# A minibinder against a TonB-dependent receptor plug domain-containing protein

The target is a TonB-dependent receptor plug domain-containing protein from a Marinimicrobia bacterium.

Target sequence: MKTKLILLIGIFLFSSCTSNGAERKQMKPRNFISEEEIQEFDTAQSAMDVVELARPAWLRAKGLVISVYLNGIHLGGEEQLDNVSVYSIKELRFLTPSEATTLYGTGAGFGGTIDIKSH

Starting binder sequence: SPSIEEAKDLALERLMRDYYKGVKYGVFTAEQGLKAAIALYLKLDIFEENGLEAFEKSFDEEYPEDDAGRFIKRRLQRQKKFVVDYVRNN

This is the structural model for those sequences.
Amino acid sequence: MKTKLILLIGIFLFSSCTSNGAERKQMKPRNFISEEEIQEFDTAQSAMDVVELARPAWLRAKGLVISVYLNGIHLGGEEQLDNVSVYSIKELRFLTPSEATTLYGTGAGFGGTIDIKSH
Amino acid sequence: SPSIEEAKDLALERLMRDYYKGVKYGVFTAEQGLKAAIALYLKLDIFEENGLEAFEKSFDEEYPEDDAGRFIKRRLQRQKKFVVDYVRNN
């Protein structure tokens, strides 16, 4: 345990400081989380976990309201992400305010919209 | 027991992977991530020394109400649940 903790801390600090430019850019769309990508997050229990682990930038609309929709139904603000089980999610999409207005009409928050489709 | 040692190792690994993402995305600093990982390590020692109830109670603590604090709290709560479930199922 203690030896493994020291090694994990060392790996964590080393990995956090390294940024060698050999990284192959993944072609994952910034505004979309697929069913396959959701499966990568074995620690996730809710849509909030998935967004935090995969696309935390969706939650950084400082001072602006982020709207959440599930299957076209407006759930509310970002806190509603904790009420959507990870096991029910097929995909998540981030919509700009203008995209959300086109799709769902007025009333979407100016921080953008997290649009969830379930199985 | 072998099952609890296994659960502790897995929980720490899972937490470190999540915190790496938080640091990478700028949610919190590497120092904040390290302090949080040490906190889980100490809570796992409480489980080993004082049992499940003391372990669960050790998570009754306050976190800052900023992005870093919420991220840290949520990741720790996920590992708390994982350890309890793993021990019960093994």
């Amino acid at each position: 345990m203690k030896t493994k903790l020291i090694l994990l801390i060392g790996i964590f600090l080393f990995s956090s400081c390294t940024s060698n430019g050999a990284e192959r850019k993944q072609m994952k769309p910034r505004n979309f989380i697929s069913e396959e990508e959701i499966q990568e997050f074995d620690t996730a229990q809710s849509a909030m976990d998935v967004v935090e682990l995969a696309r935390p930038a969706w939650l950084r609309a400082k001072g602006l309201v982020i709207s959440v929709y599930l299957n076209g139904i407006h759930l509310g603000g970002e806190e509603q992400l904790d009420n959507v089980s990870v096991y029910s999610i097929k995909e998540l999409r981030f919509l700009t305010p203008s995209e959300a207005t086109t799709l769902y009409g007025t009333g979407a928050g100016f921080g953008g919209t997290i649009d969830i489709k379930s199985h | 027991s072998p099952s609890i040692e296994e659960a502790k190792d897995l929980a720490l690994e899972r937490l470190m992977r999540d915190y790496y993402k938080g640091v990478k995305y700028g949610v919190f600093t590497a120092e904040q991530g390290l302090k949080a990982a040490i906190a889980l390590y100490l809570k796992l020692d409480i489980f080993e020394e004082n049992g499940l109830e003391a372990f669960e109670k050790s998570f009754d603590e306050e976190y800052p109400e900023d992005d870093a604090g919420r991220f840290i709290k949520r990741r720790l709560q996920r590992q708390k649940k994982f350890v309890v479930d793993y021990v019960r199922n093994n």

All structures and changes in binding described here are computed, not measured.

## Binder helices 1 and 4

The first mutant is D9L/R75K, and its predicted binding outlook is strongly negative. In the starting binder, D9 on helix 1 forms a salt bridge with target K4, and R75 on helix 4 pairs with target D49 and E52. Leucine removes a charge, while lysine keeps one but shortens its reach. The mutant cannot be placed reliably on the target, and neither replacement can be blamed alone. The start remains the running best.

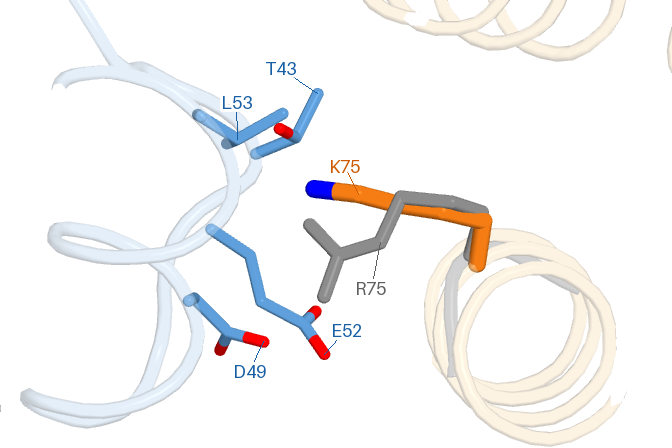
R75K laid onto the earlier design's pose, with the old side chain gray, the new one orange, and target T43, D49, E52 and L53 blue. Throughout, dashed lines are the polar contacts of just the one model drawn; the text counts only contacts that most of the models share.

The predicted effect of Y20Q on binding is favorable. The helix 1 tyrosine only grazes target F12, S15 and S16, whereas glutamine rests against F12. Binder L34, I38 and D45 gain contacts with target F12, L5 and M1, respectively, although binder D9 loses its packing against target K4. A slimmer side chain may let helix 2 settle closer to the target. Y20Q is carried forward.

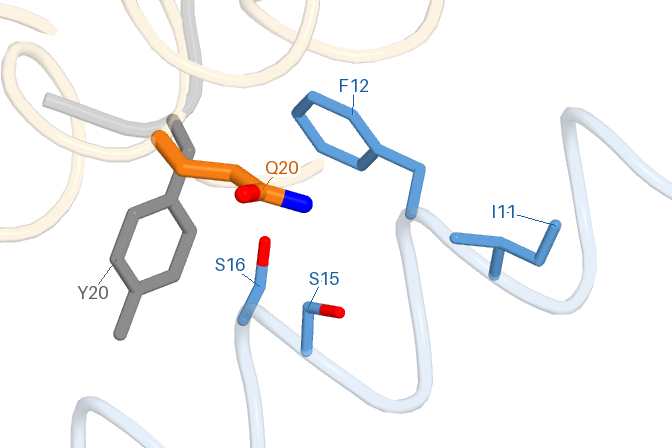
Y20Q with target I11, F12, S15 and S16.

## Binder helix 2 and the target's N-terminus

In the E48I mutant, the binder's modelled hold on the target is essentially unchanged. Binder E48 only brushes target M1, and isoleucine finds no lasting partner. Binder E5 and Y41 lose contacts with target K4, as does binder D45 with target M1, which suggests these are dispensable. The replacement is not kept.

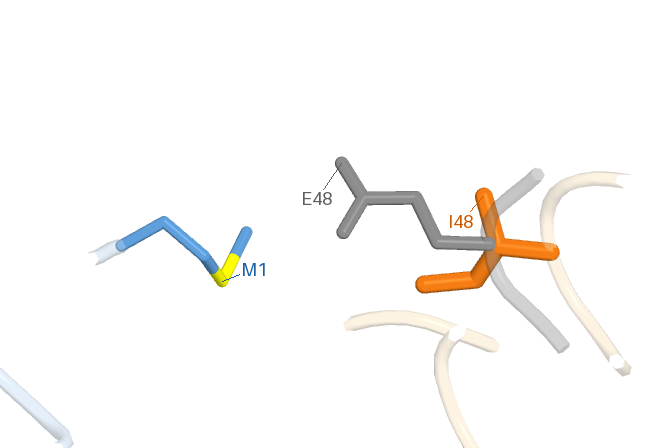
E48I with target M1.

With I38L, the predicted interaction is undisturbed. Isoleucine lies against target L5 and I9, while leucine reaches only L5, and binder D45 again leaves target M1. Either hydrophobic shape seems adequate beside this nonpolar stretch of target helix. The running best retains I38.

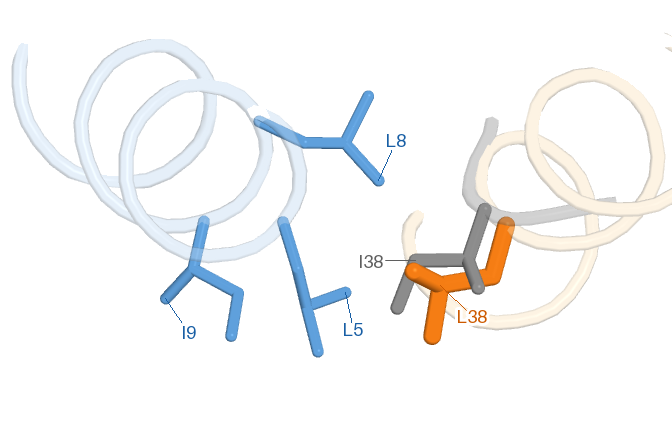
I38L with target L5, L8 and I9.

## The surfaces around target F41, E52 and F12

For K21E/Y41L, the computed binding outlook is positive. On helix 1, K21 lies against target F41 and L53. Glutamate preserves that packing and adds hydrogen bonds to the backbone of target D42 and T43 and to the T43 side chain. A carboxylate can accept hydrogen bonds from backbone amides, as lysine's charged tip cannot, which may offset the like charge of target D42 nearby.

On helix 2, Y41 contacts target M1, K4 and L5, including backbone hydrogen bonds, while leucine retains just the packing against L5. Elsewhere, binder Y25 gains target F41 and L53, and binder D67 gains target P56, while binder R14, R17 and D18 give up contacts with target D42 or T43. The credit cannot be divided between the replacements, and both enter the running best.

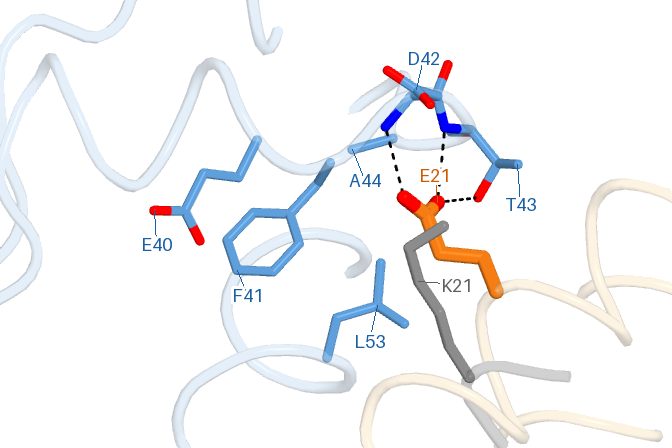
K21E with target E40, F41, D42, T43, A44 and L53.

The modelled effect of R74K on binding is severely detrimental. This helix 4 arginine lies along target M48 and E52 and forms salt bridges with target D49, E52 and D82. Lysine still pairs with E52 and D82 but loses D49 and the packing. Positive charge alone appears insufficient: arginine's broad, flat guanidinium group probably spans this acidic cluster better than lysine's compact tip.

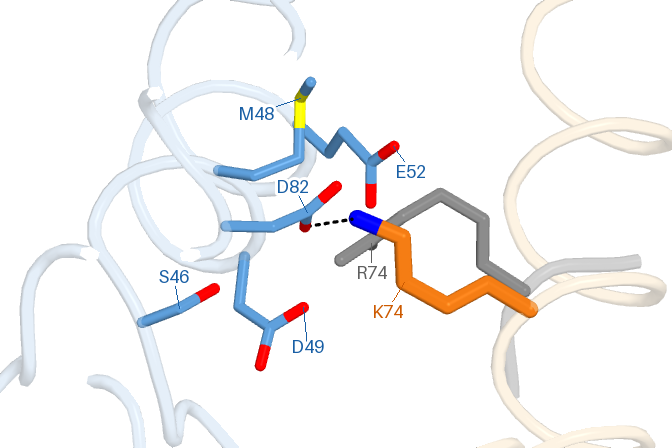
R74K with target S46, M48, D49, E52 and D82.

In the Y19L mutant, the binder's hold is predicted to be stronger. Both side chains sit against target F12 from helix 1, and farther away binder R75 trades a hydrogen bond to target T43 for a salt bridge with target E52. Leucine may fit the phenyl ring more comfortably, though the local contacts do not explain the gain. Y19L joins the running best.

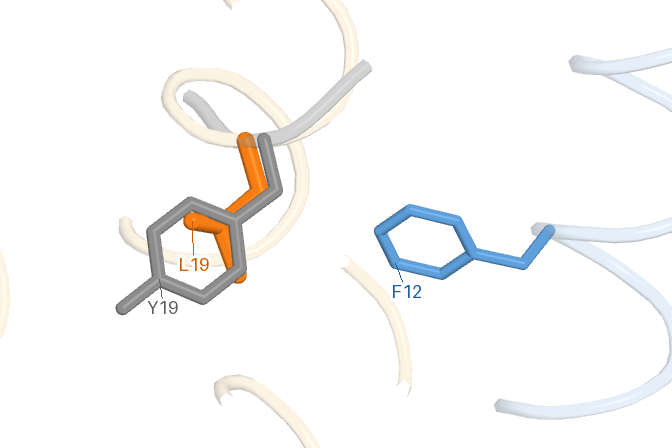
Y19L with target F12.

Due to Y25V/F71E, the computed interaction is badly undermined. Binder Y25, on helix 1, hydrogen-bonds to the backbone of target E40 and leans on target F41, while F71, on helix 4, covers target E52 and L53. No dependable bound structure emerges for the mutant. Valine lacks tyrosine's reach and hydroxyl, and glutamate would bring negative charge toward target E52, so either could be responsible. Neither is kept.

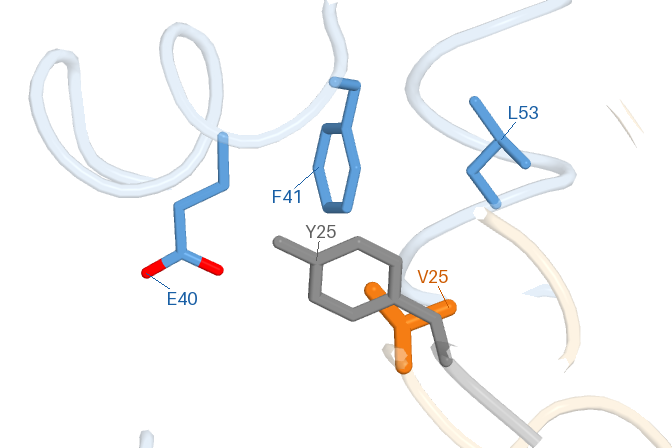
Y25V with target E40, F41 and L53.

G22M has a negative predicted binding outlook. The helix 1 glycine scarcely reaches target L53, and methionine makes fuller contact with it. However, binder Y25 loses its hydrogen bond to target E40, binder R70 leaves target L59, and binder D67 shifts from target P56 to R60 as binder F71 picks up P56. The added bulk may push its neighbors out of position. G22 stays.

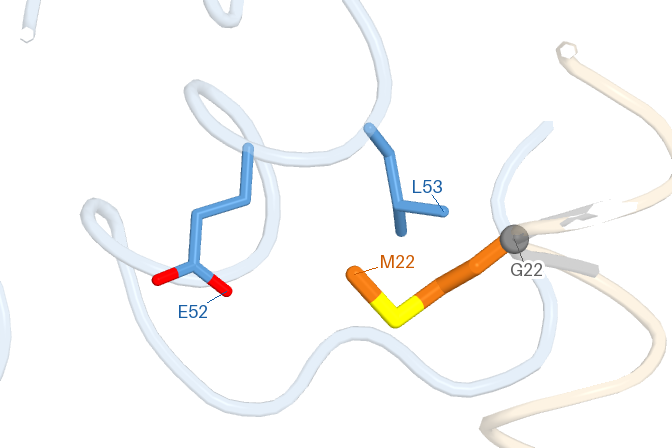
G22M with target E52 and L53.

The expected effect of R74D on binding is highly detrimental. Arginine's salt bridges give way to a negative charge close to target D49, E52 and D82, and binder R78 comes off target Q45. Repulsion is a plausible cost, but since lysine also fares poorly here, the loss of arginine's shape probably matters too. The running best keeps R74.

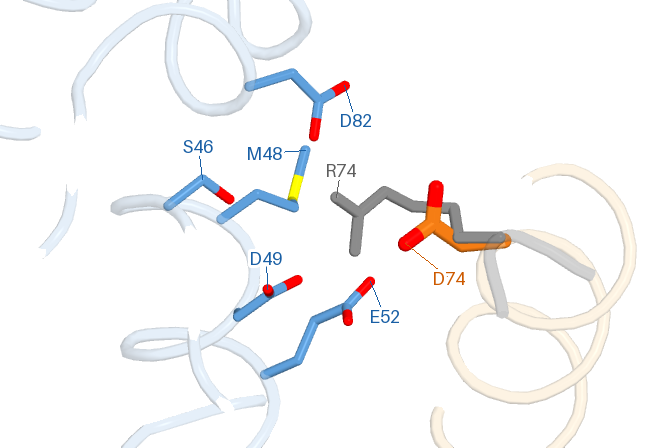
R74D with target S46, M48, D49, E52 and D82.

## The target's N-terminal segment and its E52 helix

In the L42M mutant, the predicted hold on the target is about the same. Binder L42, on helix 2, is at the fringe of target M1, and methionine makes no persistent contact. A conservative replacement this peripheral seems to matter little, and it is not adopted.

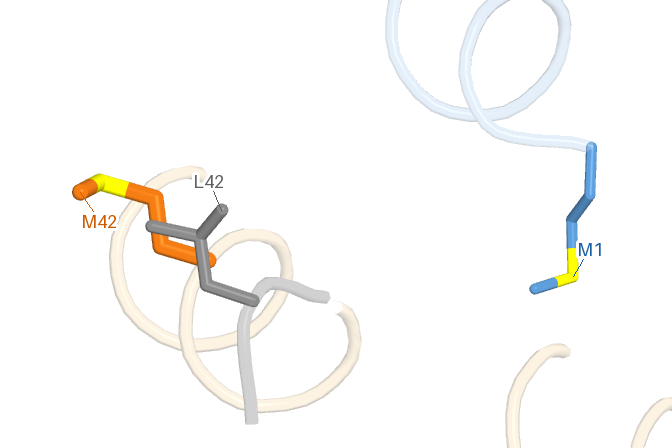
L42M with target M1.

Due to L19Y/D45F, the modelled interaction is weakened. Binder position 19 still meets target F12, and position 45, on helix 2, still meets target M1. Binder R75 swaps its salt bridge with target E52 back for the hydrogen bond to target T43. Because L19Y undoes a replacement that helps on its own, it probably contributes to the decline, while the role of D45F is unresolved. Both are dropped.

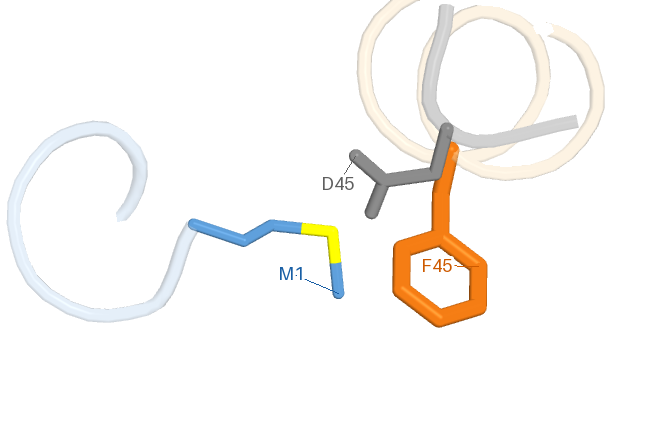
D45F with target M1.

The computed binding outlook for A30P is neutral. Alanine skims target F12, whereas proline touches target S16. Proline often disrupts helices, but this site is near the beginning of helix 2, where it is usually easier to accommodate. The running best is unchanged.

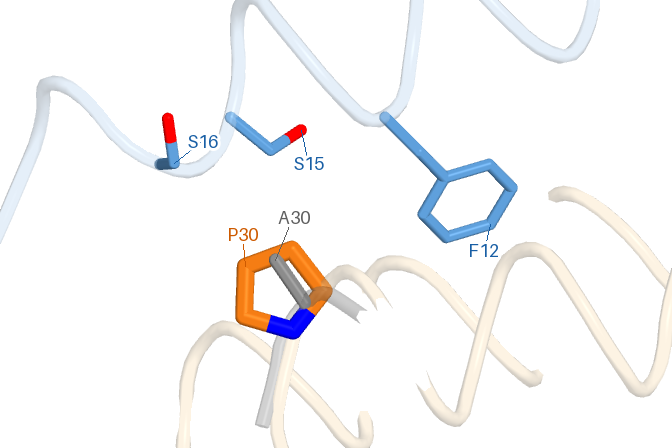
A30P with target F12, S15 and S16.

The effect of F71N on binding is predicted to be very damaging. The phenyl ring's packing against target E52 and L53 is exchanged for a hydrogen bond to E52. Binder R78 gains a salt bridge with target D82, but binder Y25, D67 and R70 lose contacts with target E40, P56 and L59, respectively. The large nonpolar ring likely seats this whole region, and new polar contacts do not appear to compensate. F71 is retained.

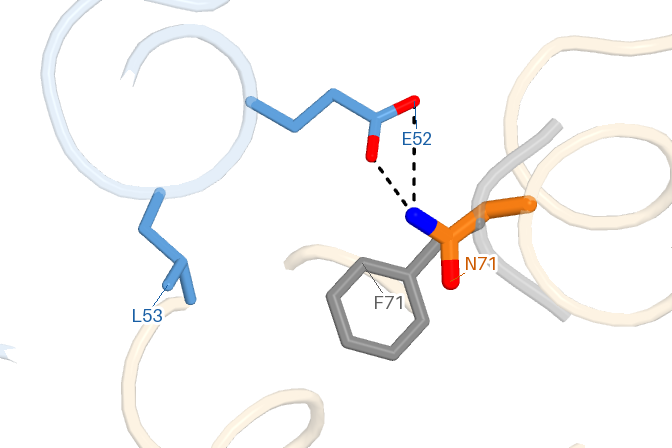
F71N with target E52 and L53.

In the D45G mutant, the binder's expected hold is far weaker. Aspartate touches target M1, while the glycine mutant has no trustworthy placement on the target. That contact alone is an unlikely explanation, since E48I and I38L lose it harmlessly. Glycine's flexibility may instead destabilize helix 2. D45 remains.

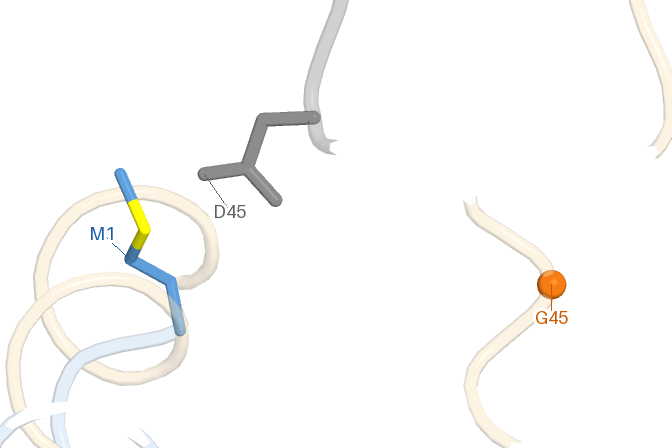
D45G laid onto the earlier design's pose, with target M1.

With L12R, the modelled interaction is largely undisturbed. The helix 1 leucine has only glancing contact with target L8, and arginine sits near the like charge of target K4. Binder R75 again trades target E52 for T43, so that switch alone does not seem to decide outcomes. A flexible arginine at the rim may be screened by water. The replacement is not carried forward.

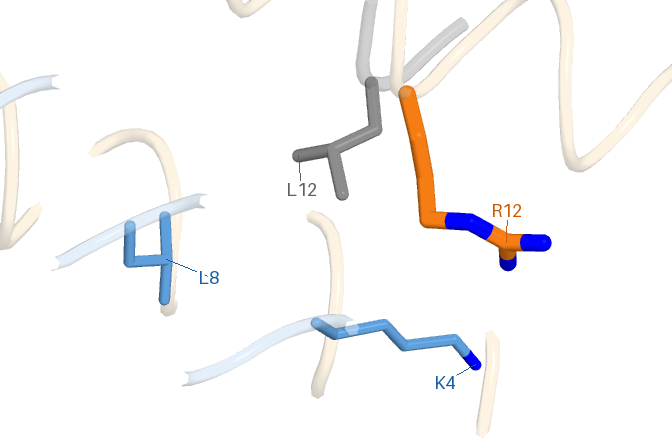
L12R with target K4 and L8.

## The whole interface

The best design overall carries Y19L/Y20Q/K21E/Y41L. It is predicted to bind far better than the start, and its interface is modelled with confidence.

Final binder sequence: SPSIEEAKDLALERLMRDLQEGVKYGVFTAEQGLKAAIALLLKLDIFEENGLEAFEKSFDEEYPEDDAGRFIKRRLQRQKKFVVDYVRNN

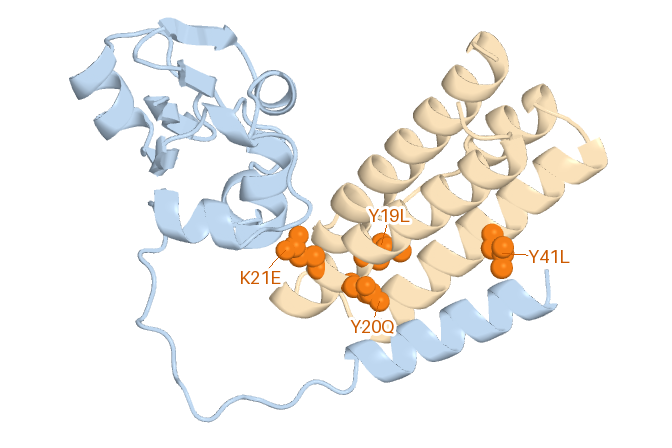
The final complex, with the target pale blue, the binder pale orange, and the side chains of Y19L/Y20Q/K21E/Y41L as orange spheres.

The predictions speak most clearly on binder helix 4. They favor arginine at position 74, facing target D49, E52 and D82, and a large nonpolar ring at 71, over target E52 and L53. Binder R75 and R78 add salt bridges to the same acidic surface, although neither is tested alone.

On binder helix 1, they favor leucine at 19 and glutamine at 20 over tyrosines near target F12, and glycine over methionine at 22. Glutamate at 21, hydrogen-bonding to the target's D42–T43 loop, is favored jointly with leucine at 41. Binder Y25 also engages that loop, while nonpolar binder M16, L34, I38 and L41 line the target's N-terminal helix.

The predictions argue against lysine or aspartate at binder position 74, a small polar residue at 71, added bulk at 22 and glycine at 45. The replacements tried at 12, 30, 38, 42 and 48 make little difference to predicted binding.